User: The target is a CopG family transcriptional regulator: MTASTTMTIRVRPDVKEKLDRIASGTQRSKSFLAGEAVAAYVDRELEIIDGIKRGMADAAAGRVIPHAQAVAEMREVIAEAKRRKAAR

The starting design is a 93-residue minibinder: SEESDFSYSYAFLRLLRDGIERDIGRAIRILARFFIIVTAKNKNNPPALRAVKDFVIIILEDLLELVSSGDSSESRELSKRIRRLLEAARSAS

Predicted structure:
């Protein structure tokens, strides 16, 4: 019932060495670890892509903020983050 | 108003805000994906392309300042990713 597939990838030697170290330290196969990493990556990236696509639908419906206001708002978000970091 | 024709959805700005506040790496990925998708969709709209380019560059420069105050391996990796995306955005025409 469960279907799986395979793919072959090329990785940098230093990445493979790090993967070897993780596999050894966790007693898991490199294949399993790579599969988990790819799954996490695609889930994360699709979440972002889908969020941007939802935003395009909102824009088509007129639920938007003009450029100058959007820039100012995001700059303030970052400025607040800088203040919180400095206060720690 | 004609100089800044592009507008940003509430959903996109909330997604980006959440990234900035909770996970800078995610914010960088959001900006990278946004830049690619929106420039492709607006390839025949120079004012929109200029606006999007400016938005991405401005926000990335502020993010670079934010992460550069740290000296961790994570801060250095984030800085590197931001600089790569800045170079790509500045080079786009």
């Amino acid at each position: 019932m469960t279907a799986s597939t395979t793919m072959t990838i090329r990785v940098r030697p230093d990445v493979k060495e790090k993967l070897d170290r993780i596999a050894s330290g966790t007693q898991r196969s490199k294949s399993f670890l790579a599969g988990e990493a790819v799954a996490a990556y695609v889930d994360r990236e699709l979440e972002i892509i889908d969020g941007i696509k939802r935003g395009m639908a909102d824009a088509a419906a007129g639920r938007v903020i003009p450029h100058a206001q959007a820039v100012a708002e995001m700059r303030e978000v970052i400025a607040e983050a800088k203040r919180r970091k400095a206060a720690r | 108003s004609e100089e800044s024709d592009f507008s940003y959805s509430y959903a996109f700005l909330r997604l980006l805000r959440d990234g900035i506040e909770r996970d800078i790496g995610r914010a960088i990925r959001i900006l990278a994906r946004f830049f690619i998708i929106v420039t492709a969709k607006n390839k025949n709209n120079p004012p929109a392309l200029r606006a999007v380019k400016d938005f991405v560059i401005i926000i990335l420069e502020d993010l670079l300042e934010l992460v550069s105050s740290g000296d961790s391996s994570e801060s250095r990796e984030l800085s590197k990713r931001i600089r790569r995306l800045l170079e790509a955005a500045r080079s786009a025409s």

Where do they meet?

Advisor: The binder's short strand pairs with the target's strand around V64 and I65. Its first three helices lie against two helical stretches of the target, one bearing E45, I48 and M56, the other running from H67 through M74 to K85. All structures and outcomes here are predictions, with no measured affinities behind them.

User: Binder I20 rests against target V77 and I78, and binder L63 against I78. I'm tempted to drop I20D/L63N from the panel. Would I miss a better binder?

Advisor: No, drop it; predicted binding declines sharply. D20 has no steady contact, N63 only grazes target I78, and the binder shifts, loosening Y10 from the target's strand. Polar side chains probably suit this hydrophobic patch poorly.

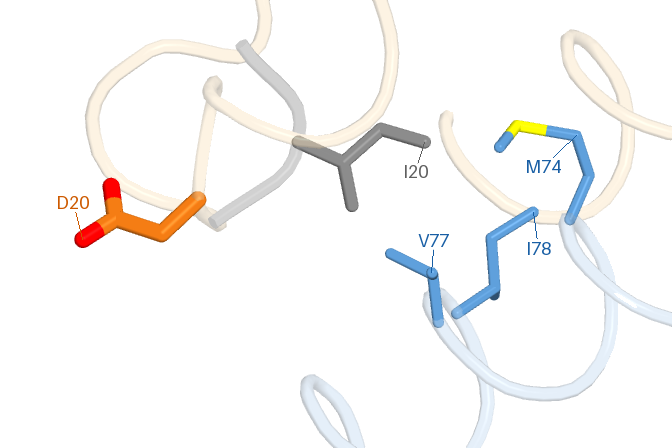
I20D near target M74, V77 and I78, with the old side chain gray, the new one orange and target residues blue. In every panel, a dashed line is a polar contact in that particular model; the description keeps to bonds found in a majority of the models.

User: Binder S9 lies against target G55 and hydrogen-bonds to its backbone. How does S9K, together with L63N, compare with the current lead, still the starting design?

Advisor: It falls short in predicted affinity. K9 reaches target G55, M56 and A59 but loses the hydrogen bond, while N63 still touches I78. Either the missing bond or a polar group beside isoleucine could be responsible.

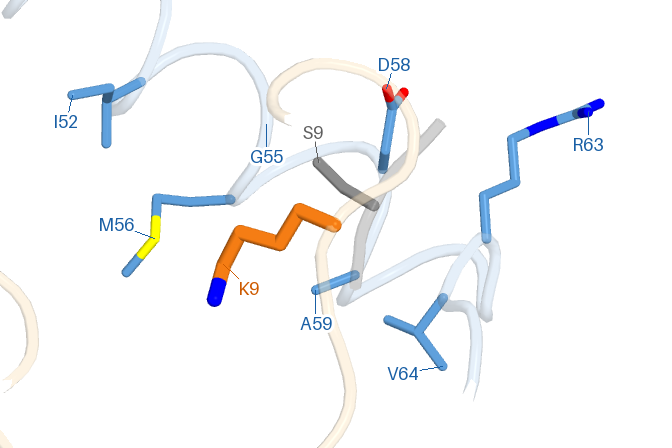
S9K near target G55, M56 and A59.

User: Binder Y10 touches target R63, V64 and I65, with a backbone hydrogen bond to R63. Binder R26 forms a salt bridge with target E47 and touches I48. Does Y10I/R26K compromise recognition?

Advisor: No, predicted recognition is essentially unaffected. I10 preserves the tyrosine's contacts, while K26 only brushes its partners. Neither the ring nor that salt bridge appears essential.

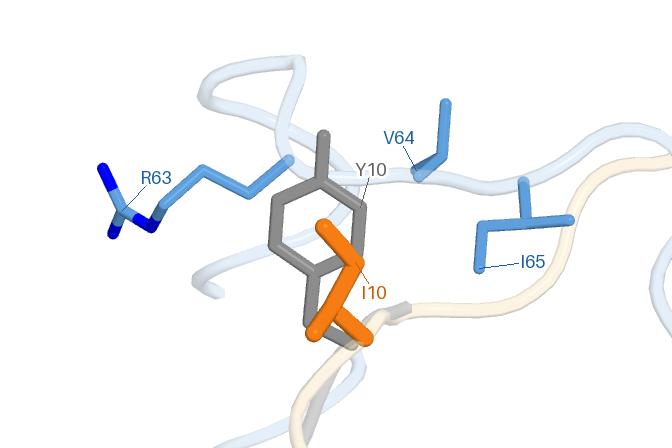
Y10I near target R63, V64 and I65.

User: Binder S69 hydrogen-bonds to target K85, which binder G70 just grazes. Real talk, is S69E/G70D bad news for binding?

Advisor: No, the prediction is neutral news. E69 gives up the hydrogen bond, while D70 forms a salt bridge with target K85. One polar contact may simply substitute for another.

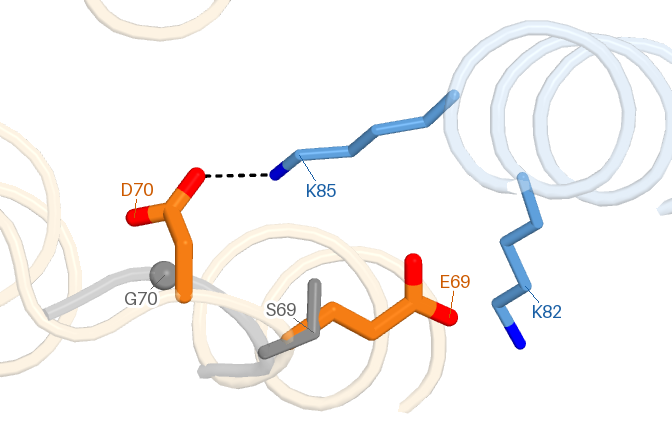
S69E/G70D near target K82 and K85.

User: Binder A32 has no steady target contact, and binder I59 sits against target M74. Would dropping A32R/I59V cost me a better binder?

Advisor: No, it is expected to bind about the same. R32 makes no lasting contact either, and the shorter V59 only skims target M74 and I78. A slightly smaller hydrophobic residue seems tolerable there.

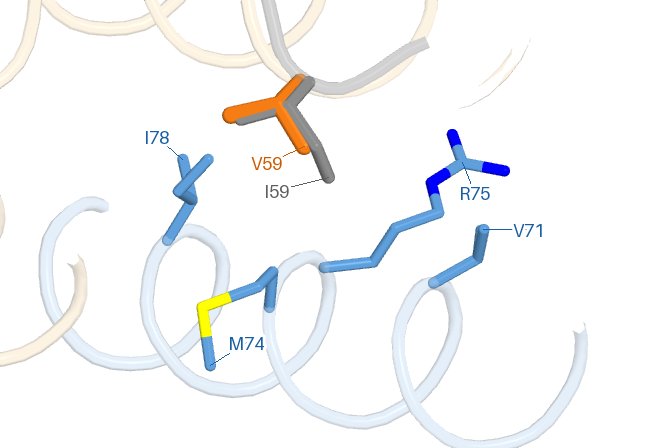
I59V near target M74 and I78.

User: Binder F6 makes a backbone hydrogen bond with target H67. How does F6Y/I59L, which also changes that M74 neighbor, compare with the current lead?

Advisor: It matches it closely in predicted affinity. Y6 keeps the bond, which needs no particular side chain. L59 touches target M74, R75 and I78, but binder L66 loses I78, perhaps offsetting the broader contact.

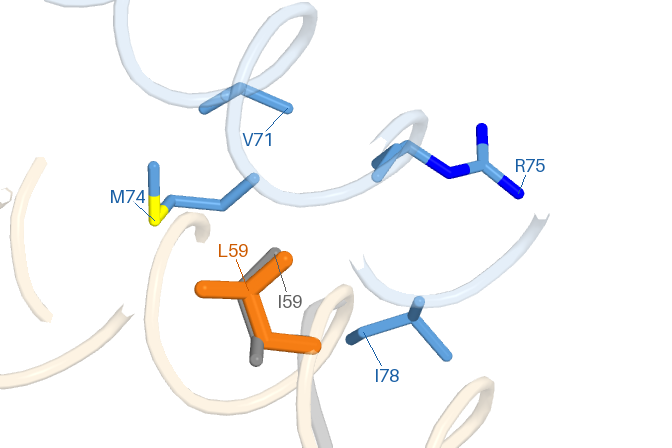
I59L near target M74, R75 and I78.

User: Binder Y8 pairs with the backbone of target I65, hydrogen-bonds to H67, and touches H67 and A70. Binder L66 touches target I78, A81 and K82, with a backbone hydrogen bond to K85. Does Y8H/L66Y compromise recognition?

Advisor: No, predicted recognition improves, and this becomes the current lead. H8 retains the tyrosine's contacts. Y66 lies against target A81, K82 and K85, giving up I78 and the backbone bond, while binder D62 settles against target R75. An aromatic ring may suit the lysines' hydrocarbon stems, but neither replacement can be credited separately.

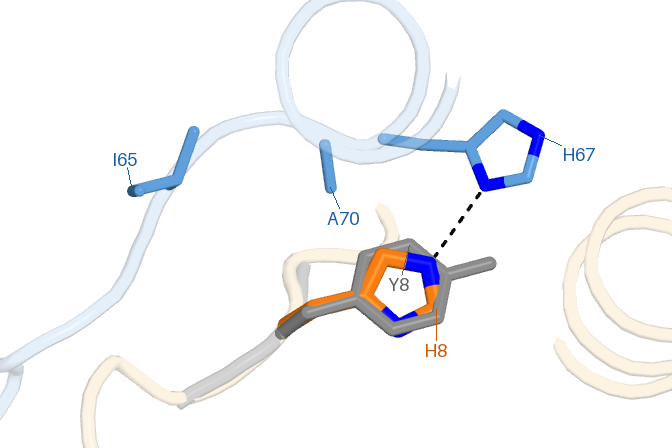
Y8H near target I65, H67 and A70.

User: In the current lead, binder Y10 contacts target R63 and I65, and binder S69 bonds to target K85. Is Y10I/S69M bad news?

Advisor: No, predicted binding holds level. I10 keeps those contacts and adds target V64, while M69 trades the hydrogen bond for packing against target K82, K85 and A86. Extra contact at this edge apparently adds little.

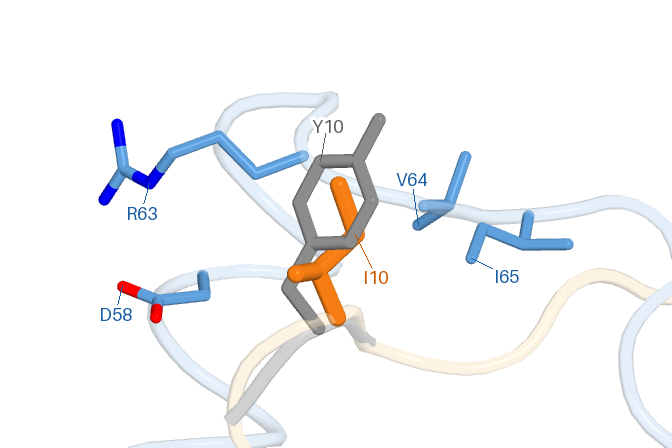
Y10I near target R63, V64 and I65.

User: S69M/A88E changes that same serine and a binder alanine with no steady target contact. Would I miss a better binder by skipping it?

Advisor: No, it should bind about the same in the model. M69 again lies along target K82, K85 and A86, and E88 stays unengaged. Position 69 looks permissive.

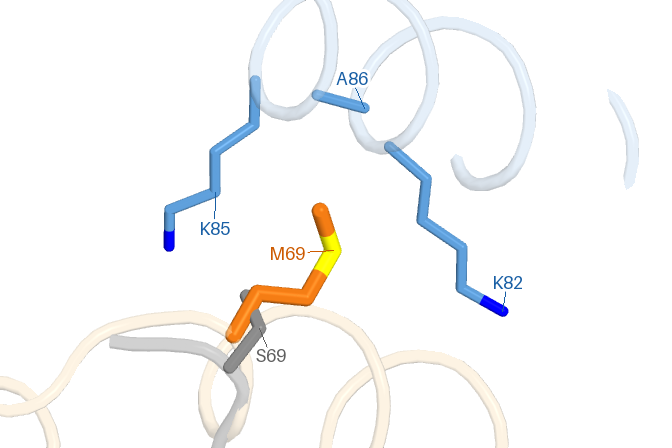
S69M near target K82, K85 and A86.

User: Binder R33 forms a salt bridge with target E45 and touches I48, while binder K41 grazes target M56. How does R33N/K41T compare with the current lead?

Advisor: The two are close in predicted affinity. N33 hydrogen-bonds to target E45 and still touches I48, and T41 rests on M56. Binder R29 picks up a salt bridge with target E45, which may compensate for the lost one.

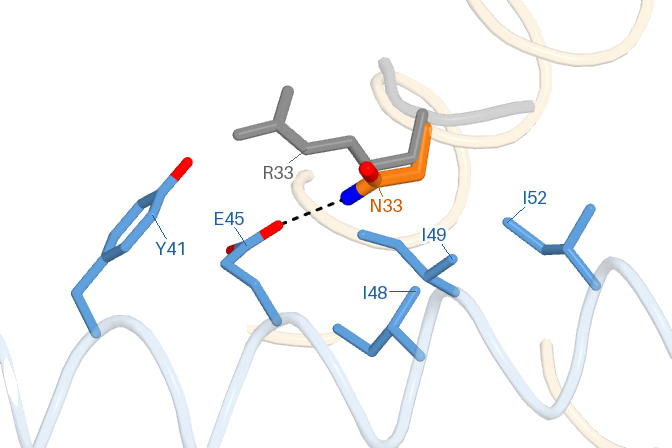
R33N near target E45 and I48.

User: Binder I30 touches target I48, and binder I59 touches target M74. Does I30V/I59M compromise recognition?

Advisor: No, modelled recognition hardly changes. V30 keeps target I48, and M59 touches V71 and M74. With valine, leucine and methionine all accommodated, position 59 seems undemanding about hydrophobic shape.

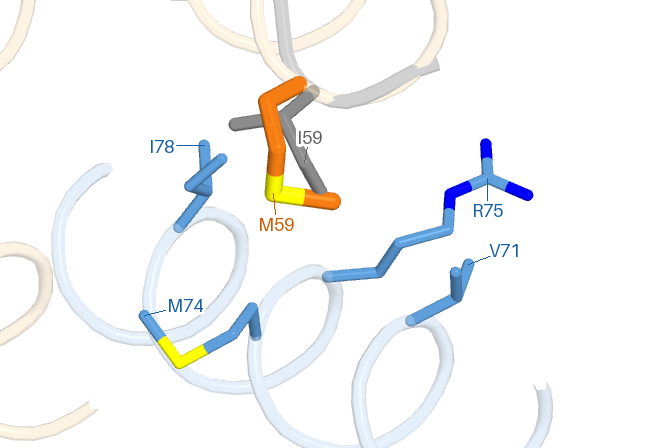
I59M near target V71 and M74.

User: Binder F55 nestles against target A70, V71 and M74, and binder R33 pairs with target E45 beside I48. Real talk, is R33Y/F55E bad news?

Advisor: Yes, predicted binding suffers badly. Y33 hydrogen-bonds to target E45 and lies against E45, I48 and I49. E55 touches target H67, V71 and M74, while binder F6 and H8 lose their hold on H67. Putting a charge in the ring's hydrophobic site is the likelier cause, though the replacements come together.

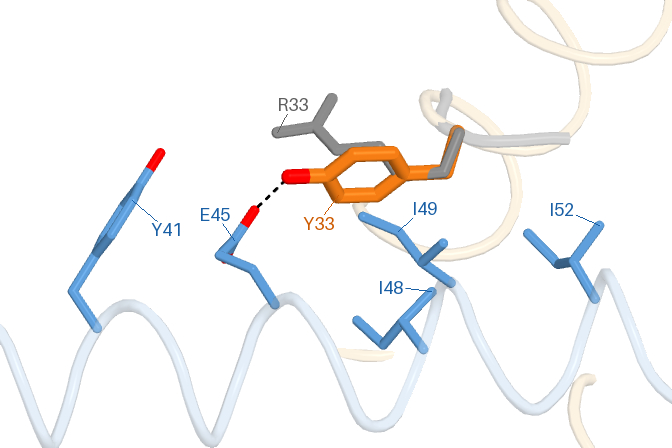
R33Y near target E45, I48 and I49.

User: Binder I37 touches target I49, I52 and M56, and binder F6 bonds to target H67 through its backbone. Would dropping F6Y/I37M lose a better binder?

Advisor: No, its predicted binding is about the same. Y6 keeps the backbone bond, and M37 covers the same patch plus target K53. Methionine presumably does the same hydrophobic job as isoleucine.

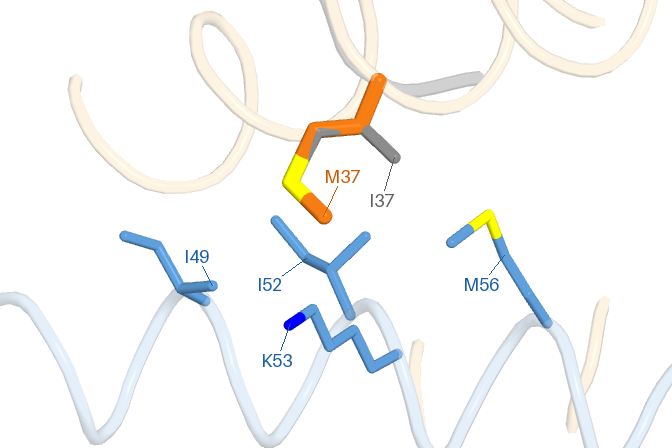
I37M near target I49, I52, K53 and M56.

User: Binder S9 bonds to the backbone of target G55, and binder L15 lies against target G51. How does S9L/L15M compare with the current lead?

Advisor: Its predicted affinity is lower. M15 keeps target G51, but L9 loses G55 and only brushes V64, and binder Y10 slips off target I65. Both larger residues tried at position 9 lose the hydrogen bond, suggesting that a small hydroxyl fits best.

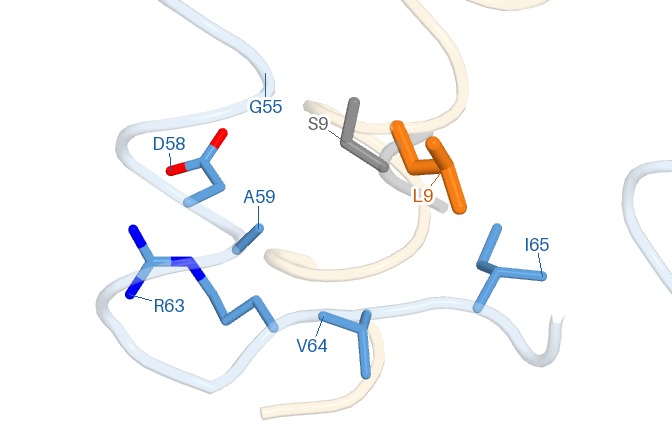
S9L near target G55, V64 and I65.

User: Binder L13 touches target I65, A70 and M74. Binder R29 touches target I48 and the like-charged R44. Does L13F/R29H compromise recognition?

Advisor: Yes, predicted recognition is compromised. F13 adds target E73, and H29 hydrogen-bonds to target E45 while touching I48. However, binder F55 loses target M74, and binder Y10 no longer packs against target R63. The larger ring may crowd its neighbors, though H29 could also contribute.

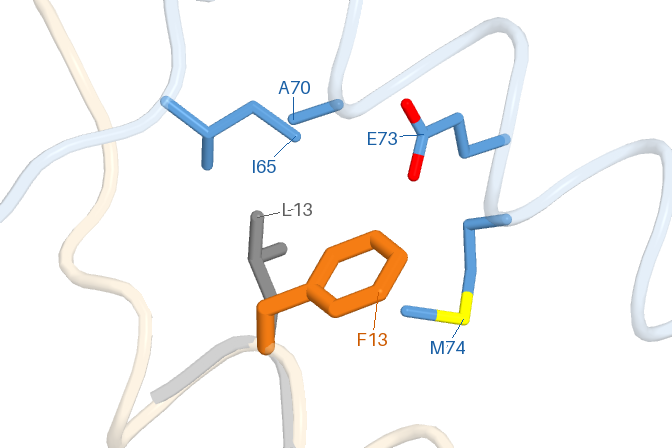
L13F near target I65, A70, E73 and M74.

User: Binder Y10 lies against target R63 and I65, and binder F55 against target A70, V71 and M74. Is Y10T/F55N bad news for binding?

Advisor: Yes, the predicted loss is large. T10 keeps only the backbone bond to target R63. N55 hydrogen-bonds to target H67 but abandons the hydrophobic patch. Both designs with a polar residue at 55 fare badly, which implicates the missing ring, although lost packing at 10 may add to it.

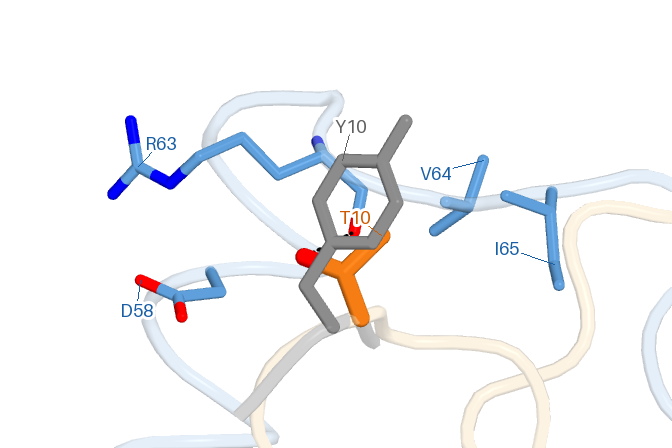
Y10T near target R63, V64 and I65.

User: Binder L15 touches target G51, and binder R33 contacts target E45 and I48. I'm tempted to drop L15M/R33Y. Would I miss a better binder?

Advisor: Yes, keep it; it is predicted to bind better and becomes the current lead. M15 stays on target G51. Y33 hydrogen-bonds to target E45 and lies against E45, I48 and I49, while binder R29 regains its E45 salt bridge. Tyrosine plausibly serves both the acid and the isoleucines, but M15 may share the credit. The earlier losses with these replacements now point more strongly to their partners, S9L and F55E.

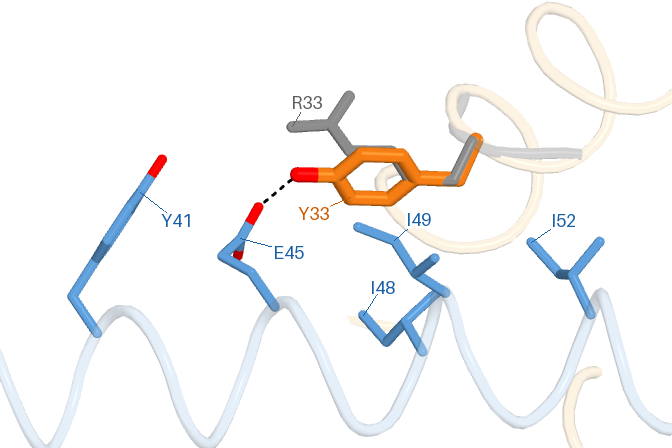
R33Y near target E45, I48 and I49.

User: Which design comes out best overall?

Advisor: That one, carrying Y8H/L15M/R33Y/L66Y. It has a confidently modelled interface and better predicted binding than the start: SEESDFSHSYAFLRMLRDGIERDIGRAIRILAYFFIIVTAKNKNNPPALRAVKDFVIIILEDLLEYVSSGDSSESRELSKRIRRLLEAARSAS

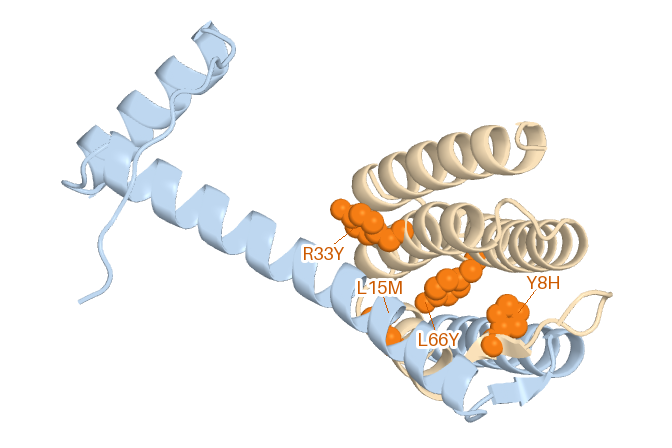
The final complex, with the target pale blue, the binder pale orange and side chains that differ from the start as orange spheres.

User: What does this target want from a binder?

Advisor: The predictions favor hydrophobic cover for target A70, V71, M74, V77 and I78, supplied by binder L13, I20, F55 and L63, with some latitude in shape at 59. Along the target's strand, they favor intact backbone pairing, histidine or tyrosine at binder position 8, a small serine at 9 bonded to target G55, and enough hydrophobic bulk at 10 to reach target I65.

Against target I48, I49 and I52, hydrophobic residues at binder positions 30 and 37 fit. Tyrosines at 33 and 66 appear to suit surfaces mixing charge and hydrocarbon, although their gains come jointly with M15 and H8, respectively. Binder positions 6 and 69 tolerate the changes tried.

Since every design changes two residues, blame is inferred, but the predictions argue against polar or charged residues at binder positions 20, 55 and 63, long side chains at 9, and possibly a bulky ring at 13.